The surface this binder covers is built from helices and the loops beside them, with exposed hydrophobic side chains lying among charged and polar ones. It belongs to a glycoside hydrolase family 19 catalytic domain-containing protein from the Rhizobium/Agrobacterium group.

The target sequence, which may be one domain of the protein, is: MRVERARYFDQVRARLHEGKLGDAARAGHEVLLSAWEAKYAKHDPRFLAYCLATAFHETGGAMQPVEENLNYSAEGLRRVFPKYFLPGEEHEFARKPERIANRVYSNRMGNGRGESGDGWRFRGRGLVQITGRDNYRTYGIDDAPEKAMEPERAVKILFDGMIAGKFTGHALCDFFNDHASDWVGARRVVNGQNRAEEIGLFGVIFATAIGLRLG

The starting design is a 73-residue minibinder: MPDPDSPDGIETPYSRKEFNAEVAKLTKGLIKEYKAKGNTDAVNTLKPVLADYEAGKPTPKTTETLYIEILKN

Co-folded model of the target and the binder:
Amino acid sequence: MRVERARYFDQVRARLHEGKLGDAARAGHEVLLSAWEAKYAKHDPRFLAYCLATAFHETGGAMQPVEENLNYSAEGLRRVFPKYFLPGEEHEFARKPERIANRVYSNRMGNGRGESGDGWRFRGRGLVQITGRDNYRTYGIDDAPEKAMEPERAVKILFDGMIAGKFTGHALCDFFNDHASDWVGARRVVNGQNRAEEIGLFGVIFATAIGLRLG
Amino acid sequence: MPDPDSPDGIETPYSRKEFNAEVAKLTKGLIKEYKAKGNTDAVNTLKPVLADYEAGKPTPKTTETLYIEILKN
Repeated sequence: MRVERARYFDQVRARLHEGKLGDAARAGHEVLLSAWEAKYAKHDPRFLAYCLATAFHETGGAMQPVEENLNYSAEGLRRVFPKYFLPGEEHEFARKPERIANRVYSNRMGNGRGESGDGWRFRGRGLVQITGRDNYRTYGIDDAPEKAMEPERAVKILFDGMIAGKFTGHALCDFFNDHASDWVGARRVVNGQNRAEEIGLFGVIFATAIGLRLG
Repeated sequence: MPDPDSPDGIETPYSRKEFNAEVAKLTKGLIKEYKAKGNTDAVNTLKPVLADYEAGKPTPKTTETLYIEILKN
């Protein structure tokens, strides 16, 4: 399947980008569409729609690889990471992103203790925000984690990971197949059910934009 | 790799009220788009969907109706 670009960009600009689509975001969409058409076109087009929705959500609409900056205020740390800071500790960590990363990402996802520096080293990157030593090792870049920011690599990680179920064990075919179109449940491919309805809505908008229609 | 406790995409729970407001905003935009195209059937289908989100009382059928209507048009 090939995506009609004029219609695609008209729809995503209007419905997802509030009428304004900058050159960088447009280029991000184009890289994703071109890579899909070149290497993934045999797959169910609902997979493309949901991958685009995931990238849109994970990049905050930028459609470009992003790197976590982790420069949270104390209030932000209490809101985002309540489990990782005793009451009052958020004031000691506020605006210290490396220290924050090494507290909140230590001892999980294959990371060492906080002193290892692994939390900061393997912080979230890319279109899907891969996080943790084990995830970086899965894609062969744990020795150079900044490579997750390369556009072609970020796109490959997104498509391969979501299709093969490499992030959570749930693959796109579990939710989109001959028996189901589960736009809400598909969030489990990348994460738990947080924001599942919102990302599902992005998914159906992208489905229409790439030319999928009912009836 | 996203983790359920990870801040991927700012994974703090956001309120049902905030979510309903965002969906209502999008639905209003769709109604305006379909009205401009003369698609009165889509407009009539989406008006009760919008009303459900604005009242803070969407059901799974409300969400399904919205998704189906987008995919039809």

Each round mutates the working design, meaning the best one so far. All structures and effects on binding here are a prediction model's presumably reasonable guesses, and none has been measured.

What does L71I do in the binder's third helix, where L71 rests against the target's V204 and L214 and forms a backbone hydrogen bond with L214? The variant is predicted to bind far worse. Isoleucine still touches those residues, but the hydrogen bond disappears, the binder shifts, and its L26 loses contact with target L201. The two side chains are the same size, so the likely problem is shape: isoleucine branches closer to the backbone.

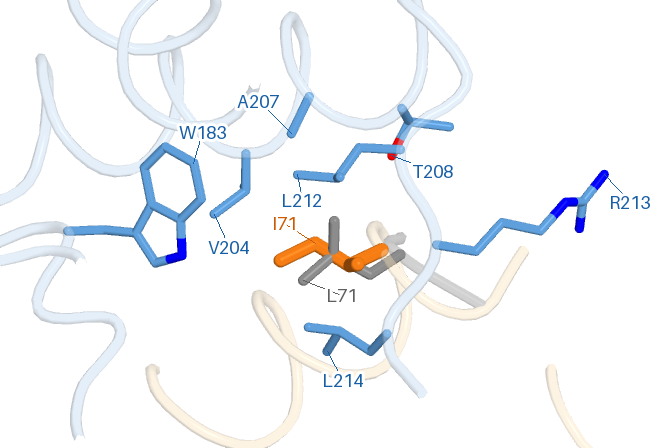
L71I near target V204, T208 and L214, with the old side chain in gray, the new one in orange and target residues in blue. Here and below, any dashes link polar atoms that lie close in one sampled model; a bond that most other predictions lack is treated as absent in the text.

How about P13I, which replaces a first-helix proline that has no consistent contact with the target? Predicted binding gets worse, and the proline stays. The isoleucine reaches target R79, and binder D3 picks up target M109. These added contacts do not explain the loss, though proline may help shape the start of the helix.

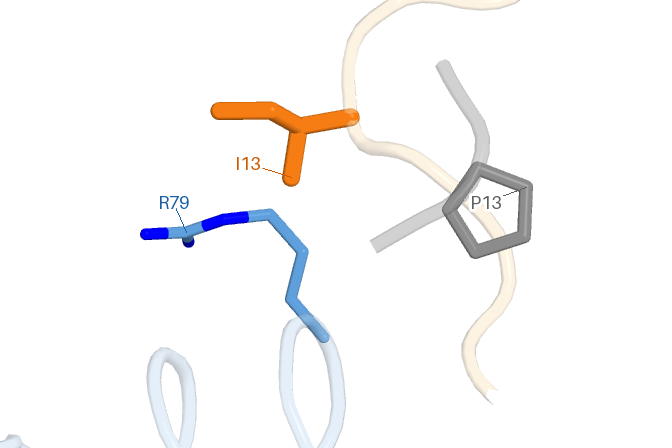
P13I beside target R79, with the old binder laid onto the new pose.

Binder L30 lies against target R15, while binder Y67 touches the target's W183, V184, G200, L201 and V204 and hydrogen-bonds to the backbone of E197 and L201. What happens with L30E/Y67V? The pair is predicted to bind far worse, and the model cannot place the binder with confidence. Valine is probably too short to cover the tyrosine's patch, but the new charge at position 30 could also contribute.

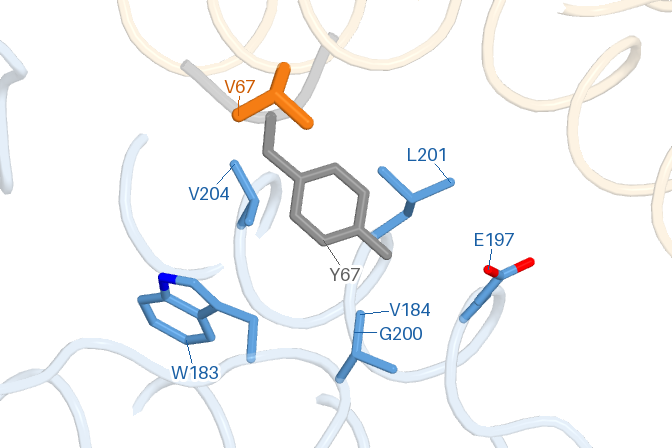
The Y67V mutation among target W183, V184, E197, G200, L201 and V204.

Does D8A matter, at a position in the binder's opening loop with no regular partner on the target? Predicted binding is about the same, so the mutation is not kept. Alanine only grazes target V128, Q129 and N191, which suggests that neither side chain contributes much here.

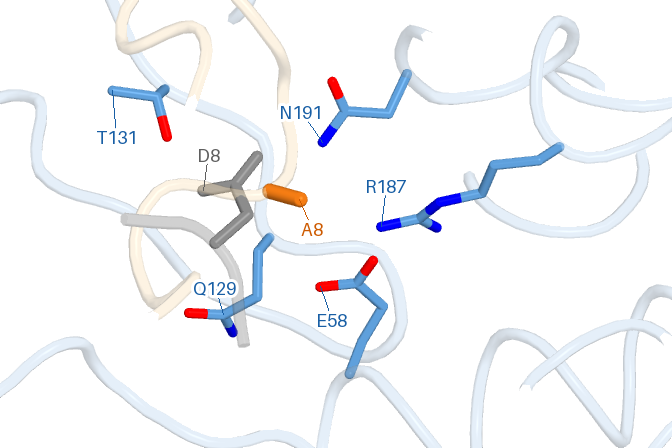
D8A with target E58, Q129, T131, R187 and N191.

What follows from L66R, where the binder's third-helix leucine leans on target L201? This design is predicted to bind far worse. No reliable pose emerges, so there are no new contacts to read. A plausible reason is that a charged arginine is costly to bury where two leucines met.

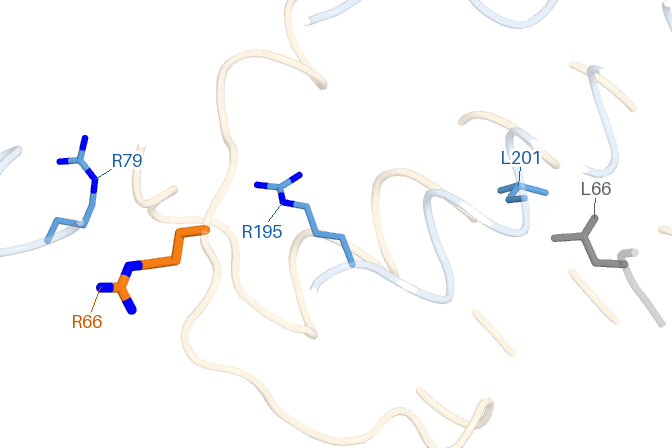
L66R laid onto the earlier design's pose, with target R79, R195 and L201.

Neither G9 nor I10 in the binder's loop holds a steady contact, so how does G9N/I10Y fare? It is predicted to bind worse. N9 hydrogen-bonds to target N191, and Y10 brushes target R79 and V80. As the binder shifts, its D5 gains target Y84 and R108, but its V23 and L66 leave target L201 and its Y67 leaves target V184. Trading hydrophobic packing for polar contacts may be a poor exchange, although neither mutation can be singled out.

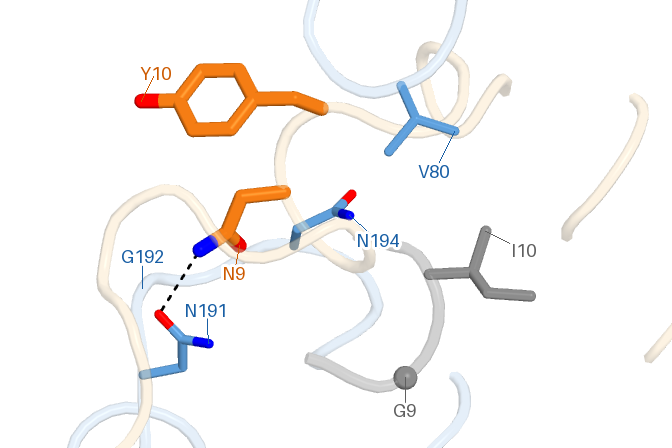
G9N/I10Y with target V80, N191, G192 and N194, the old binder laid onto the new pose.

Binder I70 sits against target V204 and I205, and its backbone hydrogen-bonds to target T208. What is the effect of I70E? Far worse binding is predicted, and the starting sequence remains the working design. The model finds no dependable placement, probably because glutamate would have to shed water against nonpolar side chains that offer its charge nothing in return.

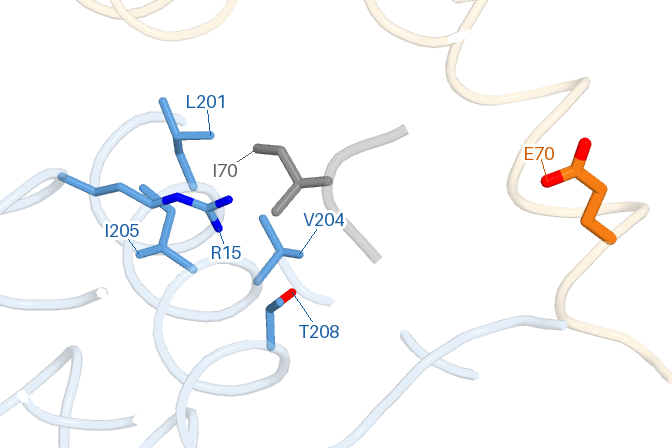
I70E laid onto the earlier design's pose, near target V204, I205 and T208.

What comes of S15E, at a first-helix serine with no lasting contact on the target? The variant is predicted to bind better and becomes the working design. E15 only just reaches target N194 and R195, while the pose shifts and binder Y14 moves from target R195 to R79. A negative charge near R195 may help, but so light a contact does not fully explain the gain.

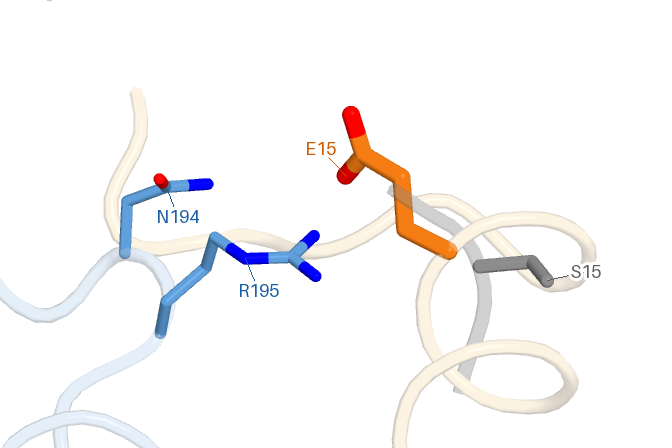
S15E beside target N194 and R195, with the old binder laid onto the new pose.

Back in the binder's loop, D5 skims target R108. How does D5I compare? It is predicted to bind about as well, and D5 is retained. The isoleucine skims target N191 instead, apparently exchanging one marginal contact for another.

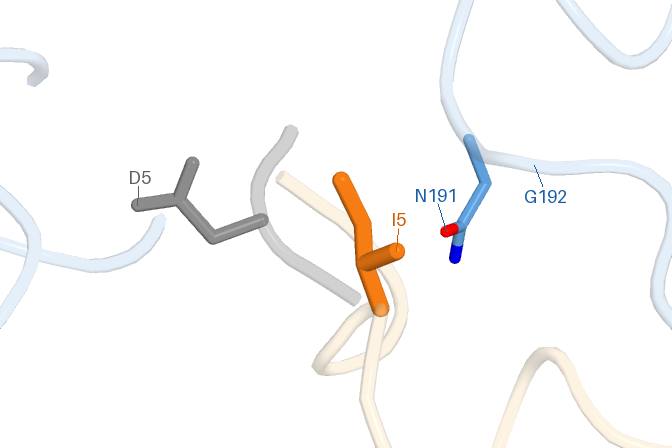
D5I near target N191 and G192, with the old binder laid onto the new pose.

And D8Q, now that binder D8 lightly touches target Q193? Predicted binding is essentially unchanged, and the working design stays as it is. Glutamine brushes target N191 and G192, and binder I68 gains contact with target L214. Together with the alanine result, this suggests that position 8 is tolerant.

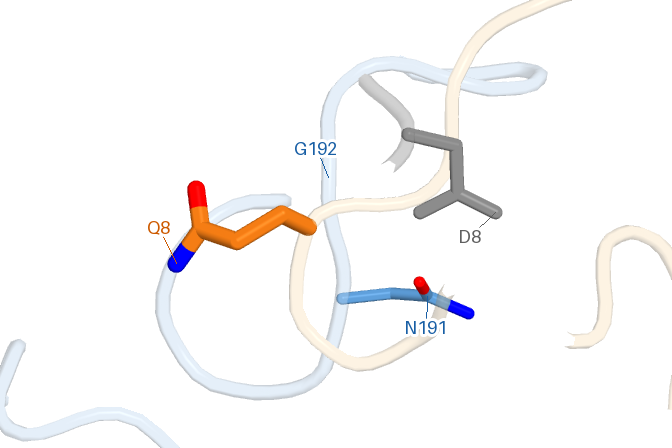
D8Q near target N191 and G192, with the old binder laid onto the new pose.

Binder V23 contacts target L201, and binder I70 contacts target V204 and I205. What if they trade side chains, as V23I/I70V? The result is predicted to bind better, and both mutations are carried forward. I23 lies against target E197 and E198, while V70 keeps its hydrophobic partners and recovers the starting design's backbone hydrogen bond to target T208. On the target, binder F19 moves from E197 and E198 to R195, and binder L26 from I205 to F202. Adding a carbon in one helix and removing one in the other may seat them more comfortably, but the credit belongs to the pair.

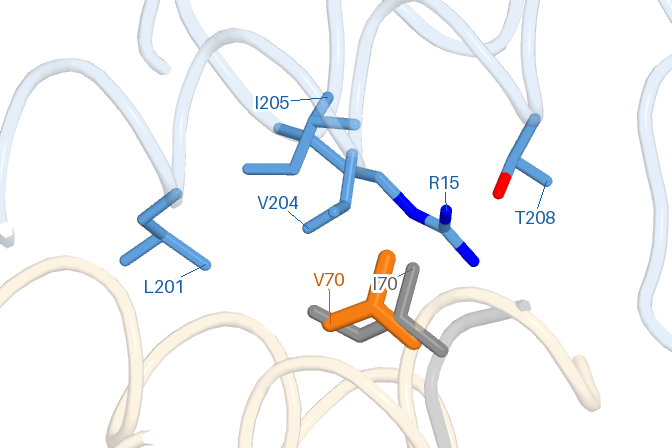
The I70V mutation with target R15, L201, V204, I205 and T208.

How does M1W/V70Q turn out, given that binder M1 nestles against target V128, I130 and F167, and binder V70 against target V204 and I205? It is predicted to bind far worse, with no trustworthy pose. Glutamine puts a polar group where glutamate already fared badly, which makes it a reasonable suspect. The bulky tryptophan could also be responsible.

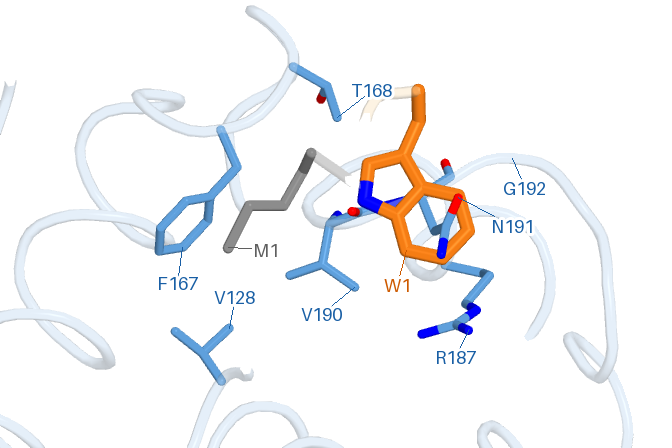
The M1W mutation laid onto the earlier design's pose, near target V128, F167, V190 and N191.

What about F19S, which replaces the binder's aromatic ring lying against target R195? Better binding is predicted, and the serine joins the working design. S19 touches target E198 and hydrogen-bonds to it. The binder's loop also gains contacts: M1 and G9 make backbone hydrogen bonds to target N191 and Q193, respectively, and P4 meets target Y105. Binder V70 loses its bond to target T208. A small hydroxyl side chain probably suits this charged stretch better than a large ring, and may leave room for the loop to settle.

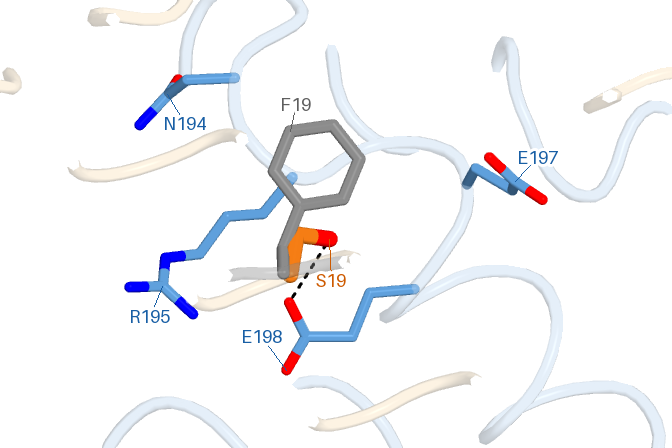
F19S with target N194, R195, E197 and E198.

Further along that helix, binder L26 presses against target F202 and I205. Where does L26A lead? The variant is predicted to bind far worse and is set aside. Its placement becomes uncertain, presumably because alanine cannot reach the hydrophobic surface that leucine covered.

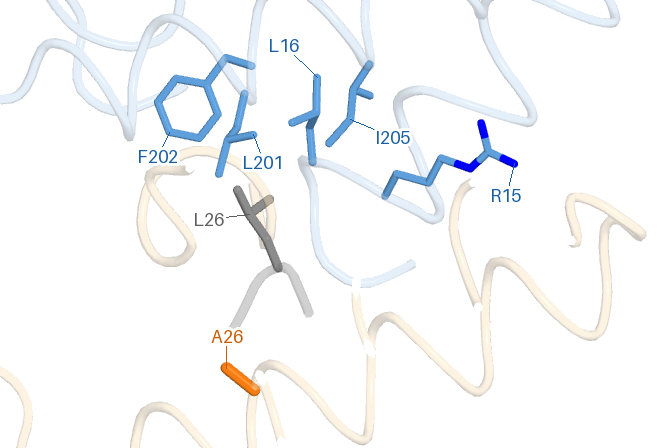
L26A laid onto the earlier design's pose, with target R15, L16, L201, F202 and I205.

What does I23E/L26I bring, with binder I23 now touching target E197, E198 and L201, and binder L26 still on target F202 and I205? Predicted binding is far worse, and the model gives no convincing pose. E23 may be repelled by the target's glutamates, and isoleucine may fit poorly at position 26. This round cannot separate those effects.

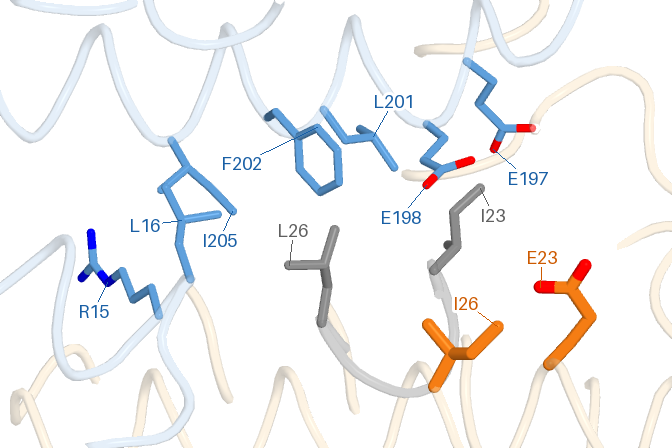
I23E/L26I laid onto the earlier design's pose, near target E197, E198, L201, F202 and I205.

The best design overall carries S15E/F19S/V23I/I70V. It is predicted to bind far better than the start, with a confidently modelled interface.

Its sequence is: MPDPDSPDGIETPYERKESNAEIAKLTKGLIKEYKAKGNTDAVNTLKPVLADYEAGKPTPKTTETLYIEVLKN

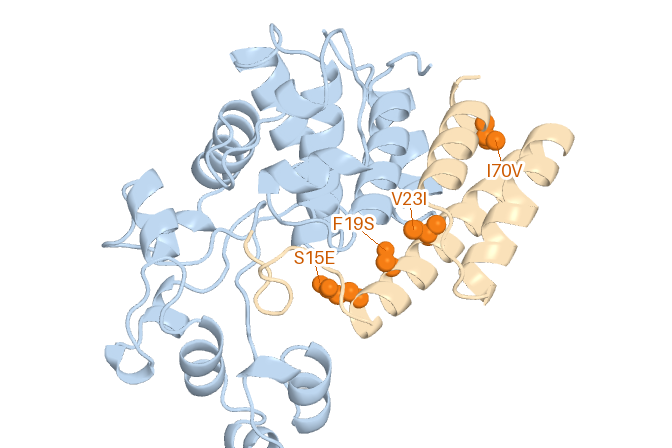
The whole final complex, with the target in pale blue, the binder in pale orange and side chains that differ from the start as orange spheres.

Against this target, the predictions favor well-fitted hydrophobic side chains over the target's L201, F202, V204, I205 and L214. On the binder, that means keeping leucine at 26, 66 and 71, and pairing isoleucine at 23 with valine at 70. The case for 66, 70 and 71 rests on the mutations, since they are not among the final model's main contacts. Binder Y67 also looks worth keeping, though it was never changed alone.

Beside the target's N194, R195 and E198, the predictions prefer polar binder residues: glutamate at 15 and a small, hydrogen-bonding serine at 19. The binder's opening loop contributes packing through M1 and P4 along with backbone hydrogen bonds, while the changes tried at 5 and 8 make little difference. What the predictions discourage is putting charge on the hydrophobic patch, shortening or reshaping the leucines that meet it, and adding loop contacts at the expense of helix packing.